Interviewer: The starting design is a 65-residue minibinder: MSVFGDIVSNFKGFKKFYEILDKYREKAQKLKKKVEEGGGDSDEVKETLDEILEILKYLKKYIIK

Its target is a cyclic nucleotide-binding protein from Hyphomicrobiales: MALDDDIAILSQAPLFNLLERDALRLVAFASETRSLRESDVLFRKGDRSDGGYVVSRGAIALDANEDGSPAAFVAGPGSLIGQAALFTRISRPATAKAQEASTVIRVTPSLMRRVLEEFPDAAAAMQDAMAAELDRLSQGLERVRQKLIAIDGEEIPAKPSDDE

This is the structural model for those sequences.
Amino acid sequence: MALDDDIAILSQAPLFNLLERDALRLVAFASETRSLRESDVLFRKGDRSDGGYVVSRGAIALDANEDGSPAAFVAGPGSLIGQAALFTRISRPATAKAQEASTVIRVTPSLMRRVLEEFPDAAAAMQDAMAAELDRLSQGLERVRQKLIAIDGEEIPAKPSDDE
Amino acid sequence: MSVFGDIVSNFKGFKKFYEILDKYREKAQKLKKKVEEGGGDSDEVKETLDEILEILKYLKKYIIK
Repeated sequence: MALDDDIAILSQAPLFNLLERDALRLVAFASETRSLRESDVLFRKGDRSDGGYVVSRGAIALDANEDGSPAAFVAGPGSLIGQAALFTRISRPATAKAQEASTVIRVTPSLMRRVLEEFPDAAAAMQDAMAAELDRLSQGLERVRQKLIAIDGEEIPAKPSDDE
Repeated sequence: MSVFGDIVSNFKGFKKFYEILDKYREKAQKLKKKVEEGGGDSDEVKETLDEILEILKYLKKYIIK
């Protein structure tokens, strides 16, 4: 395994593409690489997460239905599986299974904590990216709201639901 | 979540961000499914949409910027 190859793959993945090279070197050095044969299960729907996975080689099929139909999404090299799992434990929303011989890089919340502590500029860059993503999500949902108003011919006031 | 904003620029802030976002991702998926099934033009769909928008506003105000 060449460290430079892992750095290159990580630099293609969401969030990791915001890191400077020294931060990527830390991730590549401290992460865990796993090899999977075709049909090996990486995790099952409902499992508690143990980190996010970057696909470095191969293809990982993600199947939320488990009914034998083709997987809804196939993650190739440079893909990030479980972005939230980089920061907190989640329940996996789908079963992940290798479609072919594959290699994945596991990045744990402990490693992400270390990266953000050692590279504060990375935290700022990630905040900016997340603000932009929130804007895109809000705009998309507002378009749905506008379509619903147009169909009903009714204007529905925004309801406060901040009960958390 | 009243103390949530005290942990903004570090790992703890990102952890809380994804905890909240992951919770509402399920609501967004259910909303999309109802709309795709053609049964989701009700007040329930509109209320769920408003709730999600308020949570996104909260995340932006208290966590990101």

How does the binder sit?

Designer: All structures and binding outcomes here are computed predictions, not measurements. The binder lays two helices against a mostly helical surface. On the first, F11, F14 and Y18 gather around target F87. On the second, leucines follow the target's hydrophobic stripe from L134 to V144, with salt bridges alongside. This design is our reference until a mutant improves on it and takes its place.

Interviewer: Does changing the binder's K to Y at position 46 and E to L at position 54 leave binding intact?

Designer: Yes, predicted binding is essentially untouched. On the second helix, Y46 stays against target L148 and replaces a salt bridge to target D152 with a hydrogen bond. Position 54 gives up only glancing contacts. Neither mutation is kept.

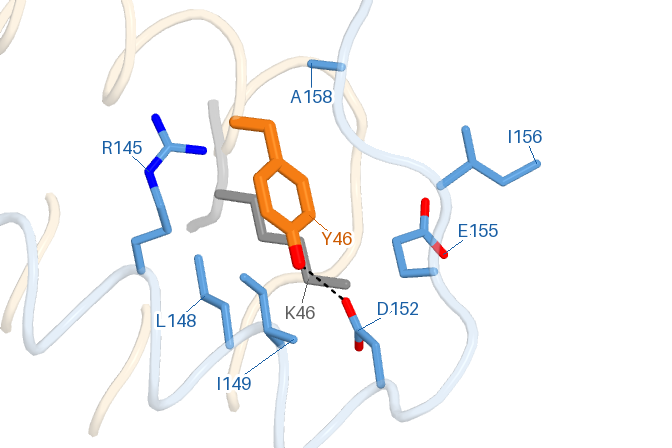
K to Y at position 46, with the old side chain gray, the new one orange, and target residues including L148 and D152 blue. Each close-up shows one of several predicted models, with close polar atoms joined by dashes; the text counts only contacts that most of the models share.

Interviewer: Does K to R at position 46, with E to M at position 51, strengthen binding?

Designer: No, modelled binding stays about the same. Arginine preserves the bridge to target D152. Methionine removes a negative charge near target D163 but finds no lasting contact, so that repulsion probably costs little.

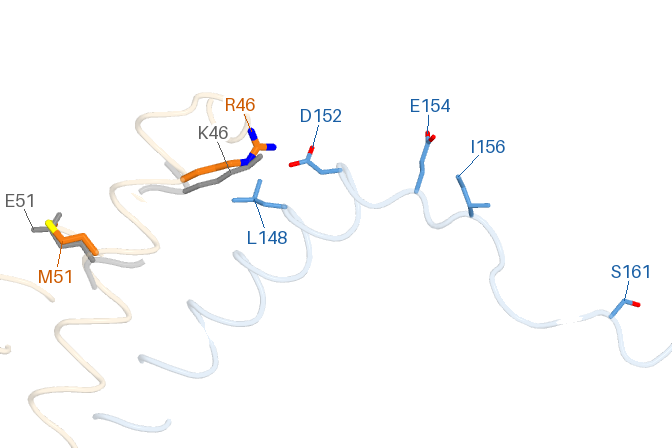
K to R at position 46 and E to M at position 51, with target D152 and S161.

Interviewer: Does E to D at position 36 bring stronger binding than the reference's?

Designer: No, the prediction matches the reference. At this first-helix position, neither acid holds a contact with the target.

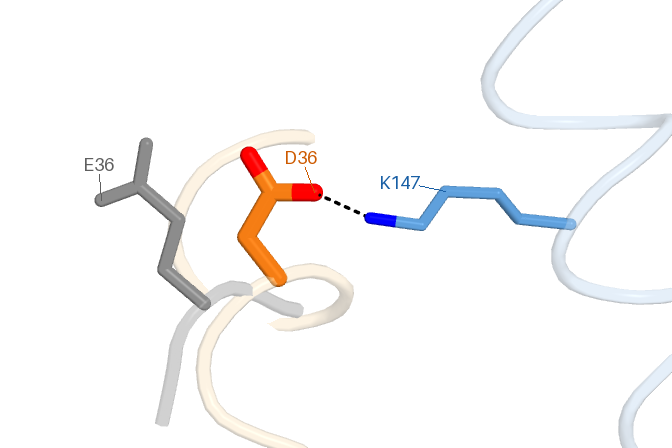
E to D at position 36, with target K147.

Interviewer: Does binding survive F to Y at position 17, Y to L at position 24 and K to M at position 46?

Designer: Yes, it is predicted to be much the same. Y17 still rests on target M130 and L134, and position 24 stays unengaged. M46 loses the salt bridge but lies against target R145, L148 and I149, which may compensate.

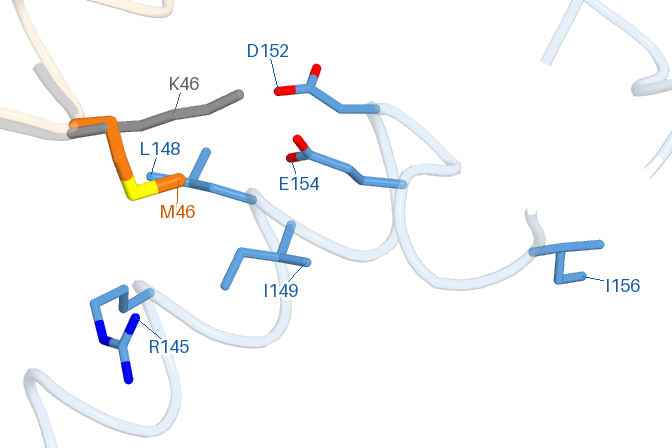
K to M at position 46, with target R145, L148 and I149.

Interviewer: Do M to F at position 1 and F to Y at position 17 tighten binding?

Designer: No, computed binding is about level. Position 1, in the binder's terminal loop, finds no stable partner, and either ring at 17 meets target M130 and L134.

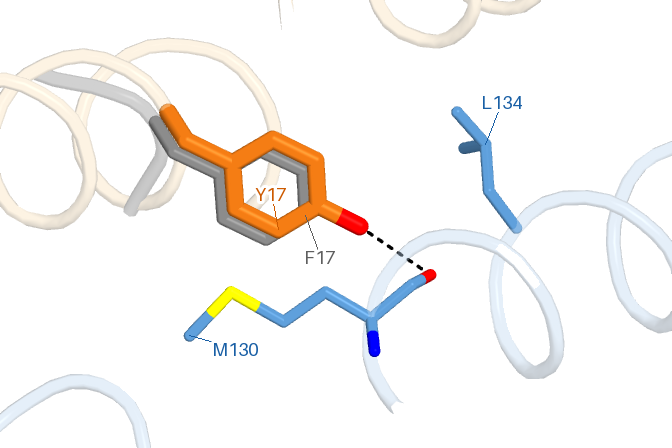
F to Y at position 17, with target M130 and L134.

Interviewer: Does F to Y at position 11 improve on the reference?

Designer: No, predicted binding weakens. F11 nestles among target F87, P109, M112, R113 and L116, whereas the tyrosine mutant cannot be placed reliably. Burying a hydroxyl in this largely nonpolar pocket may be costly, but there are no dependable new contacts to confirm that.

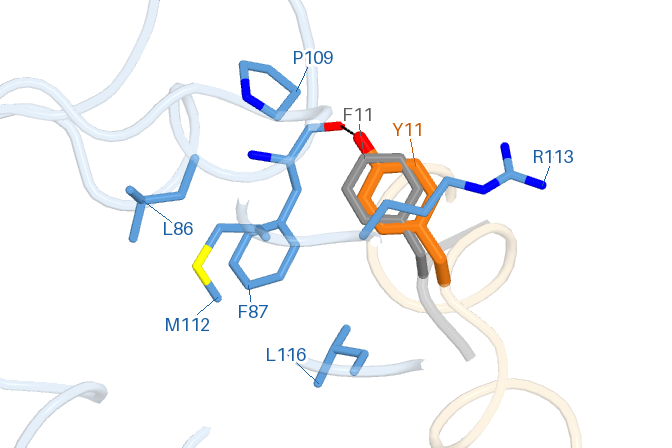
F to Y at position 11, with target F87, M112 and L116.

Interviewer: Do K to W at position 12 and K to M at position 46 preserve binding?

Designer: Yes, with essentially no predicted change. W12 reaches target R113, and M46 again trades its salt bridge for packing. Binder F11 loses touch with target L116, so gains and losses may cancel.

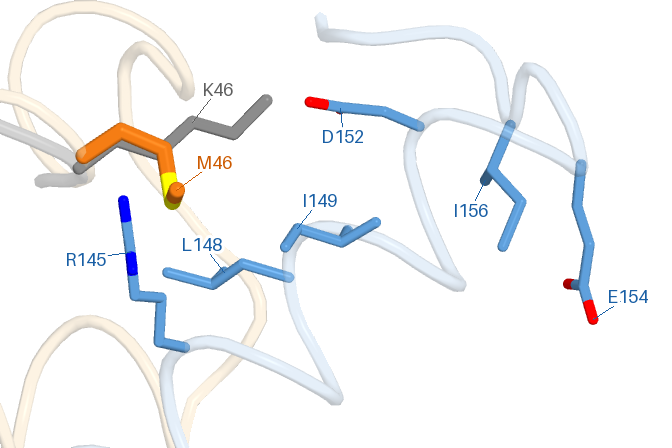
K to M at position 46, with target L148, I149 and D152.

Interviewer: Does I to V at position 63 strengthen binding?

Designer: No, expected binding stays about the same. Near the second helix's end, isoleucine grazes target Q127, while the smaller valine settles against target M130. The starting design remains the reference.

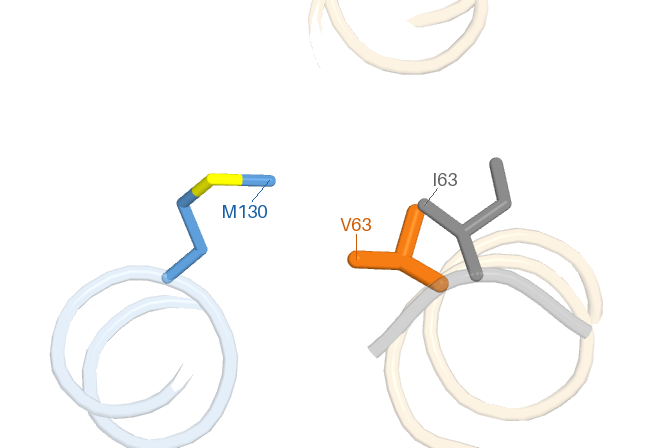
I to V at position 63, with target M130.

Interviewer: Do V to H at position 45 and L to I at position 56 give stronger binding than the reference's?

Designer: Yes, stronger binding is predicted. H45 meets target L148 as valine does, while I56 keeps target L137 and adds L134. On the first helix, L31 and V35 now reach target V144 and K147. Isoleucine's branching may fit the stripe better, but neither mutation is tested alone. Both carry forward.

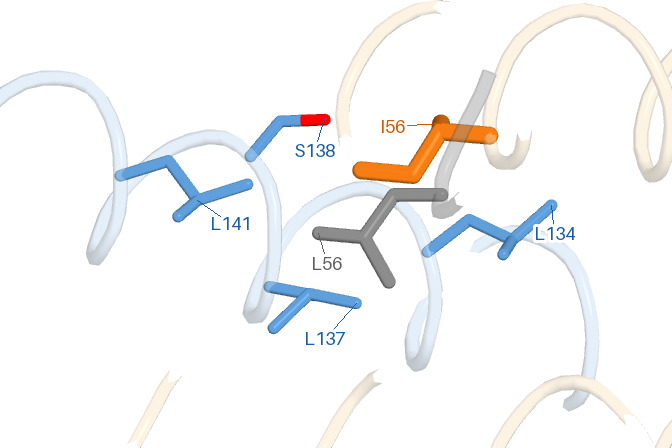
L to I at position 56, with target L134 and L137.

Interviewer: Is binding intact after F to W at position 11, F to Y at position 17 and K to L at position 32?

Designer: No, modelled binding is impaired. All three keep their partners, including target V144 for position 32, so the contacts don't explain it. Since earlier mutants tolerate Y17, tryptophan's bulk in the pocket is a suspect, though L32 could contribute.

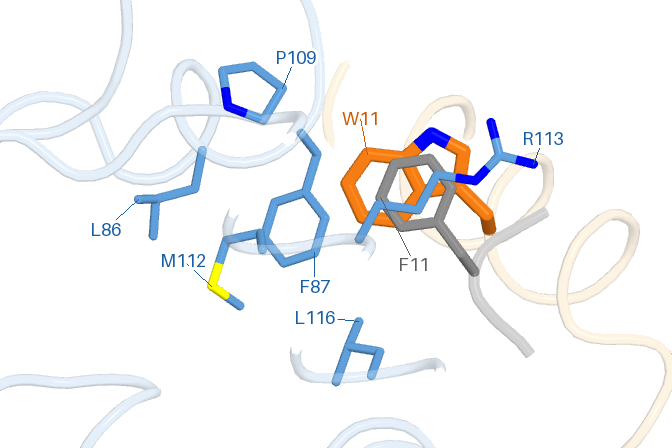
F to W at position 11, with target F87, M112 and L116.

Interviewer: Do F to T at position 14, V to I at position 35 and L to Q at position 49 strengthen binding?

Designer: No, predicted binding gets far weaker, and the binder sits differently. F14 fills a pocket lined by target F87, L116, A123, M126, Q127 and M130, whereas T14 only brushes target L134. I35 loses target V144, K147 and L148, and Q49 leaves target L141 and R145. Making two hydrophobic contact residues polar plausibly unseats both helices, but the effects cannot be separated.

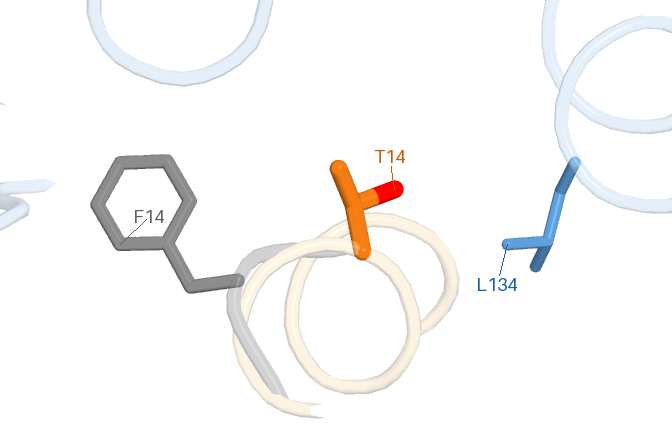
F to T at position 14, with target L134 and the old binder laid onto the new pose.

Interviewer: Does F to W at position 11, with K to V at position 46, outdo the reference?

Designer: No, computed binding weakens. W11 occupies the same pocket, while V46 touches target L148 and gives up the bridge to target D152. Other mutants lose that bridge harmlessly, and both W11 mutants fare worse, which points toward tryptophan without isolating it.

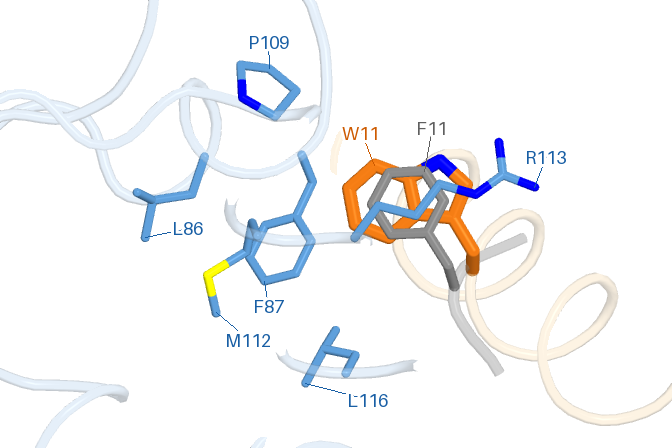
F to W at position 11, with target F87, P109 and R113.

Interviewer: Does N to H at position 10 leave binding intact?

Designer: Yes, and it improves predicted binding. Asparagine has no persistent contact, but histidine leans on target A123, at the edge of the pocket holding binder F14. Its ring probably extends that packed surface. H10 joins the reference.

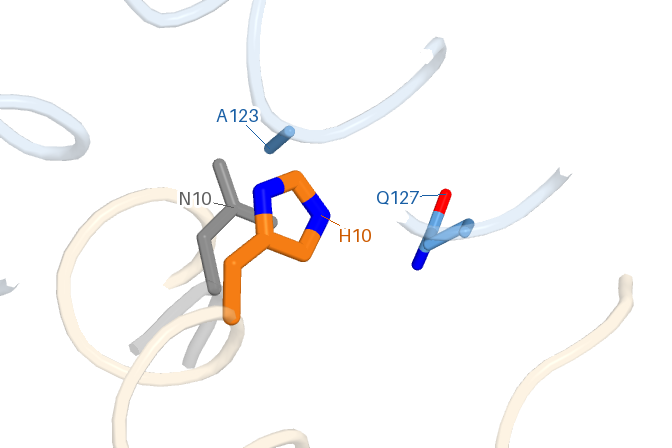
N to H at position 10, with target A123 and Q127.

Interviewer: Do I to Y at position 7 and F to L at position 14 tighten binding?

Designer: No, it is predicted to get weaker. Position 7 stays against target E117, but L14 retains only target F87 and M126 from its pocket. Leucine probably underfills the space, although Y7 may share the blame.

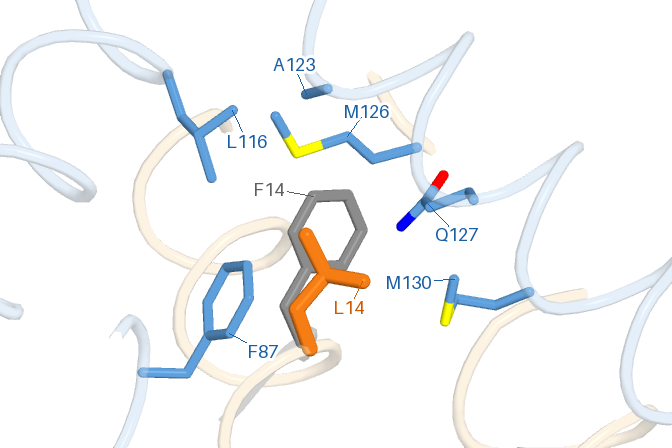
F to L at position 14, with target F87, M126 and M130.

Interviewer: Do F to Y at position 17, Y to L at position 24 and I to L at position 64 bring stronger binding than the reference's?

Designer: Yes, modelled binding is stronger. Y17 keeps target M130 and L134. Positions 24 and 64, both unengaged in the reference, now make contact: L24 with target L137, and L64 with target Q127 and A131. The earlier mutant carrying Y17 and L24 shows no gain, which hints at L64, but its background differs. All three are kept.

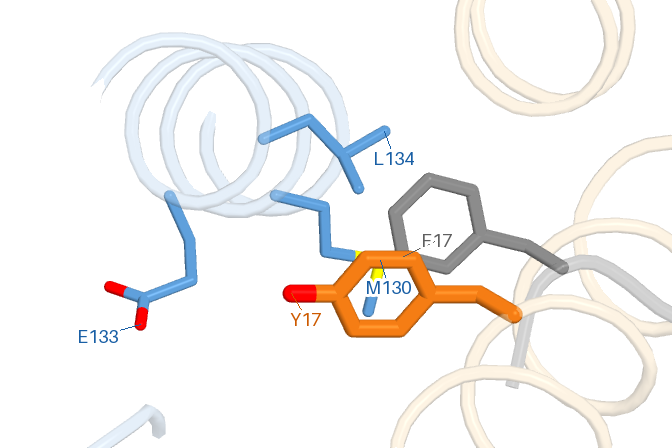
F to Y at position 17, with target M130, E133 and L134.

Interviewer: Does binding withstand S to V at position 42 and I to V at position 63?

Designer: Yes, the prediction is essentially unchanged. V42 lacks serine's hydroxyl and loses the hydrogen bond to target D152. V63 lets go of target Q127 and M130, but binder L64 takes over those interactions, perhaps cushioning the loss.

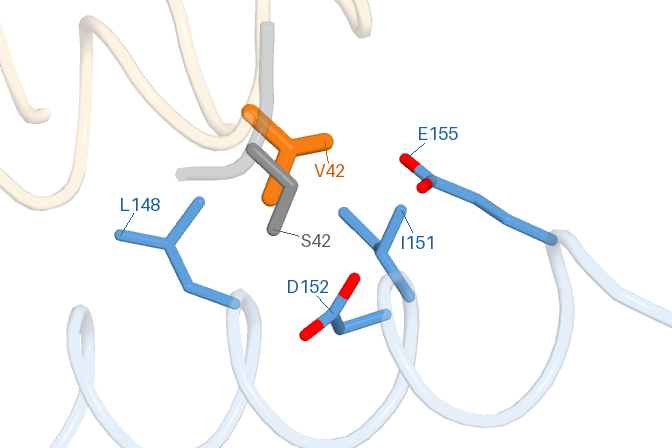
S to V at position 42, with target L148, I151 and D152.

Interviewer: On this reference, does E to D at position 36 strengthen binding?

Designer: No, expected binding stays level. Aspartate forms a salt bridge with target K147, which glutamate only skims. Such a pairing may barely repay the cost of displacing water.

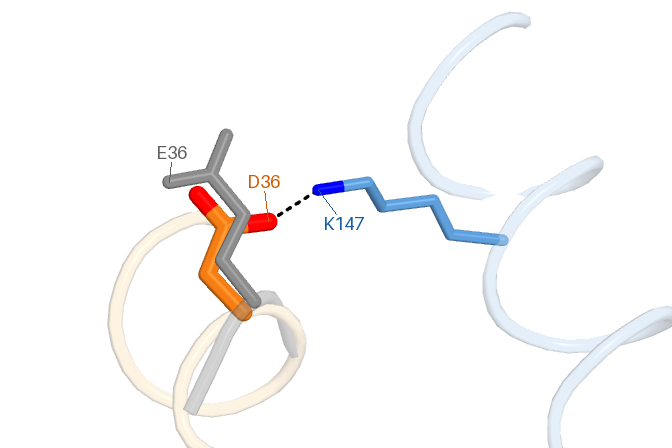
E to D at position 36, with target K147.

Interviewer: Does R to N at position 25 improve on the reference?

Designer: No, predicted binding weakens. The short, neutral asparagine loses the first helix's salt bridge to target E133. The binder shifts, and its D50 also parts from target R145, suggesting that R25 helps hold the helices in position.

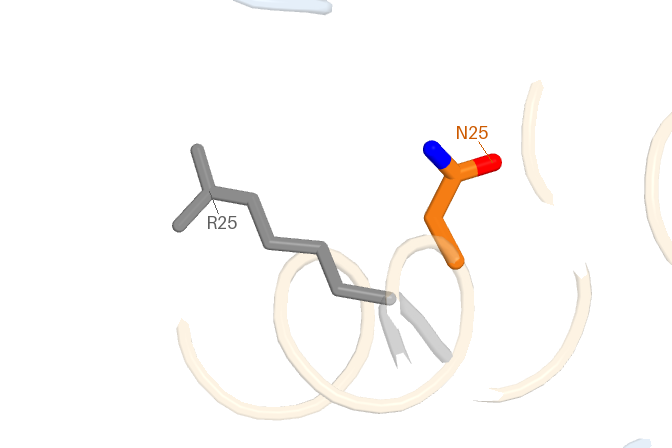
R to N at position 25, with the old binder laid onto the new pose and no target residue near enough to draw.

Interviewer: Do S to V at position 42 and D to N at position 50 leave binding intact?

Designer: Yes, computed binding is essentially untouched. V42 exchanges the hydrogen bond to target D152 for contact with target I151. Neutral N50 only grazes target R145, so that bridge appears dispensable. Neither mutation is kept.

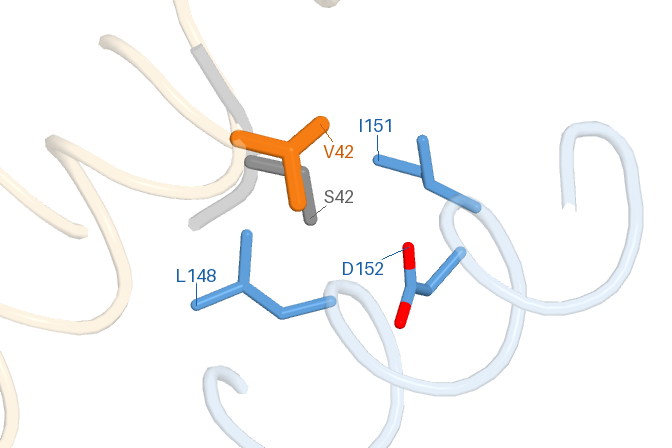
S to V at position 42, with target I151 and D152.

Interviewer: Which design comes out best overall?

Designer: The one carrying H10, Y17, L24, H45, I56 and L64, which is predicted to bind far better than the start, with a confidently modelled interface: MSVFGDIVSHFKGFKKYYEILDKLREKAQKLKKKVEEGGGDSDEHKETLDEILEIIKYLKKYILK

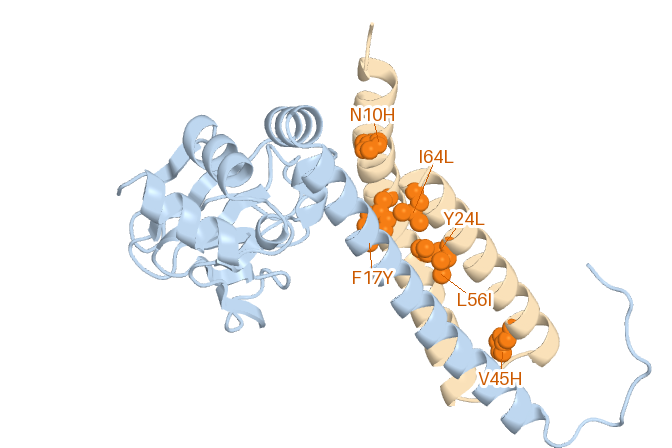
The final complex, with the target pale blue, the binder pale orange and side chains that differ from the start as orange spheres.

Interviewer: What does this target want from a binder?

Designer: The predictions favor phenylalanines at binder positions 11 and 14, in the pockets beside target F87, and histidine at 10 against target A123. Binder Y18 hydrogen-bonds to target Q83, though it is never varied. They also favor aliphatic side chains along the target helix from Q127 to L148, as at binder L24, L49, I56 and L64, although that evidence comes from combined mutations.

Among charges, they favor keeping binder R25 opposite target E133, while the bridges from binder positions 36, 46 and 50 seem optional. They argue against tyrosine at 11 and, less certainly, against tryptophan there, smaller side chains at 14 and a polar residue at 49.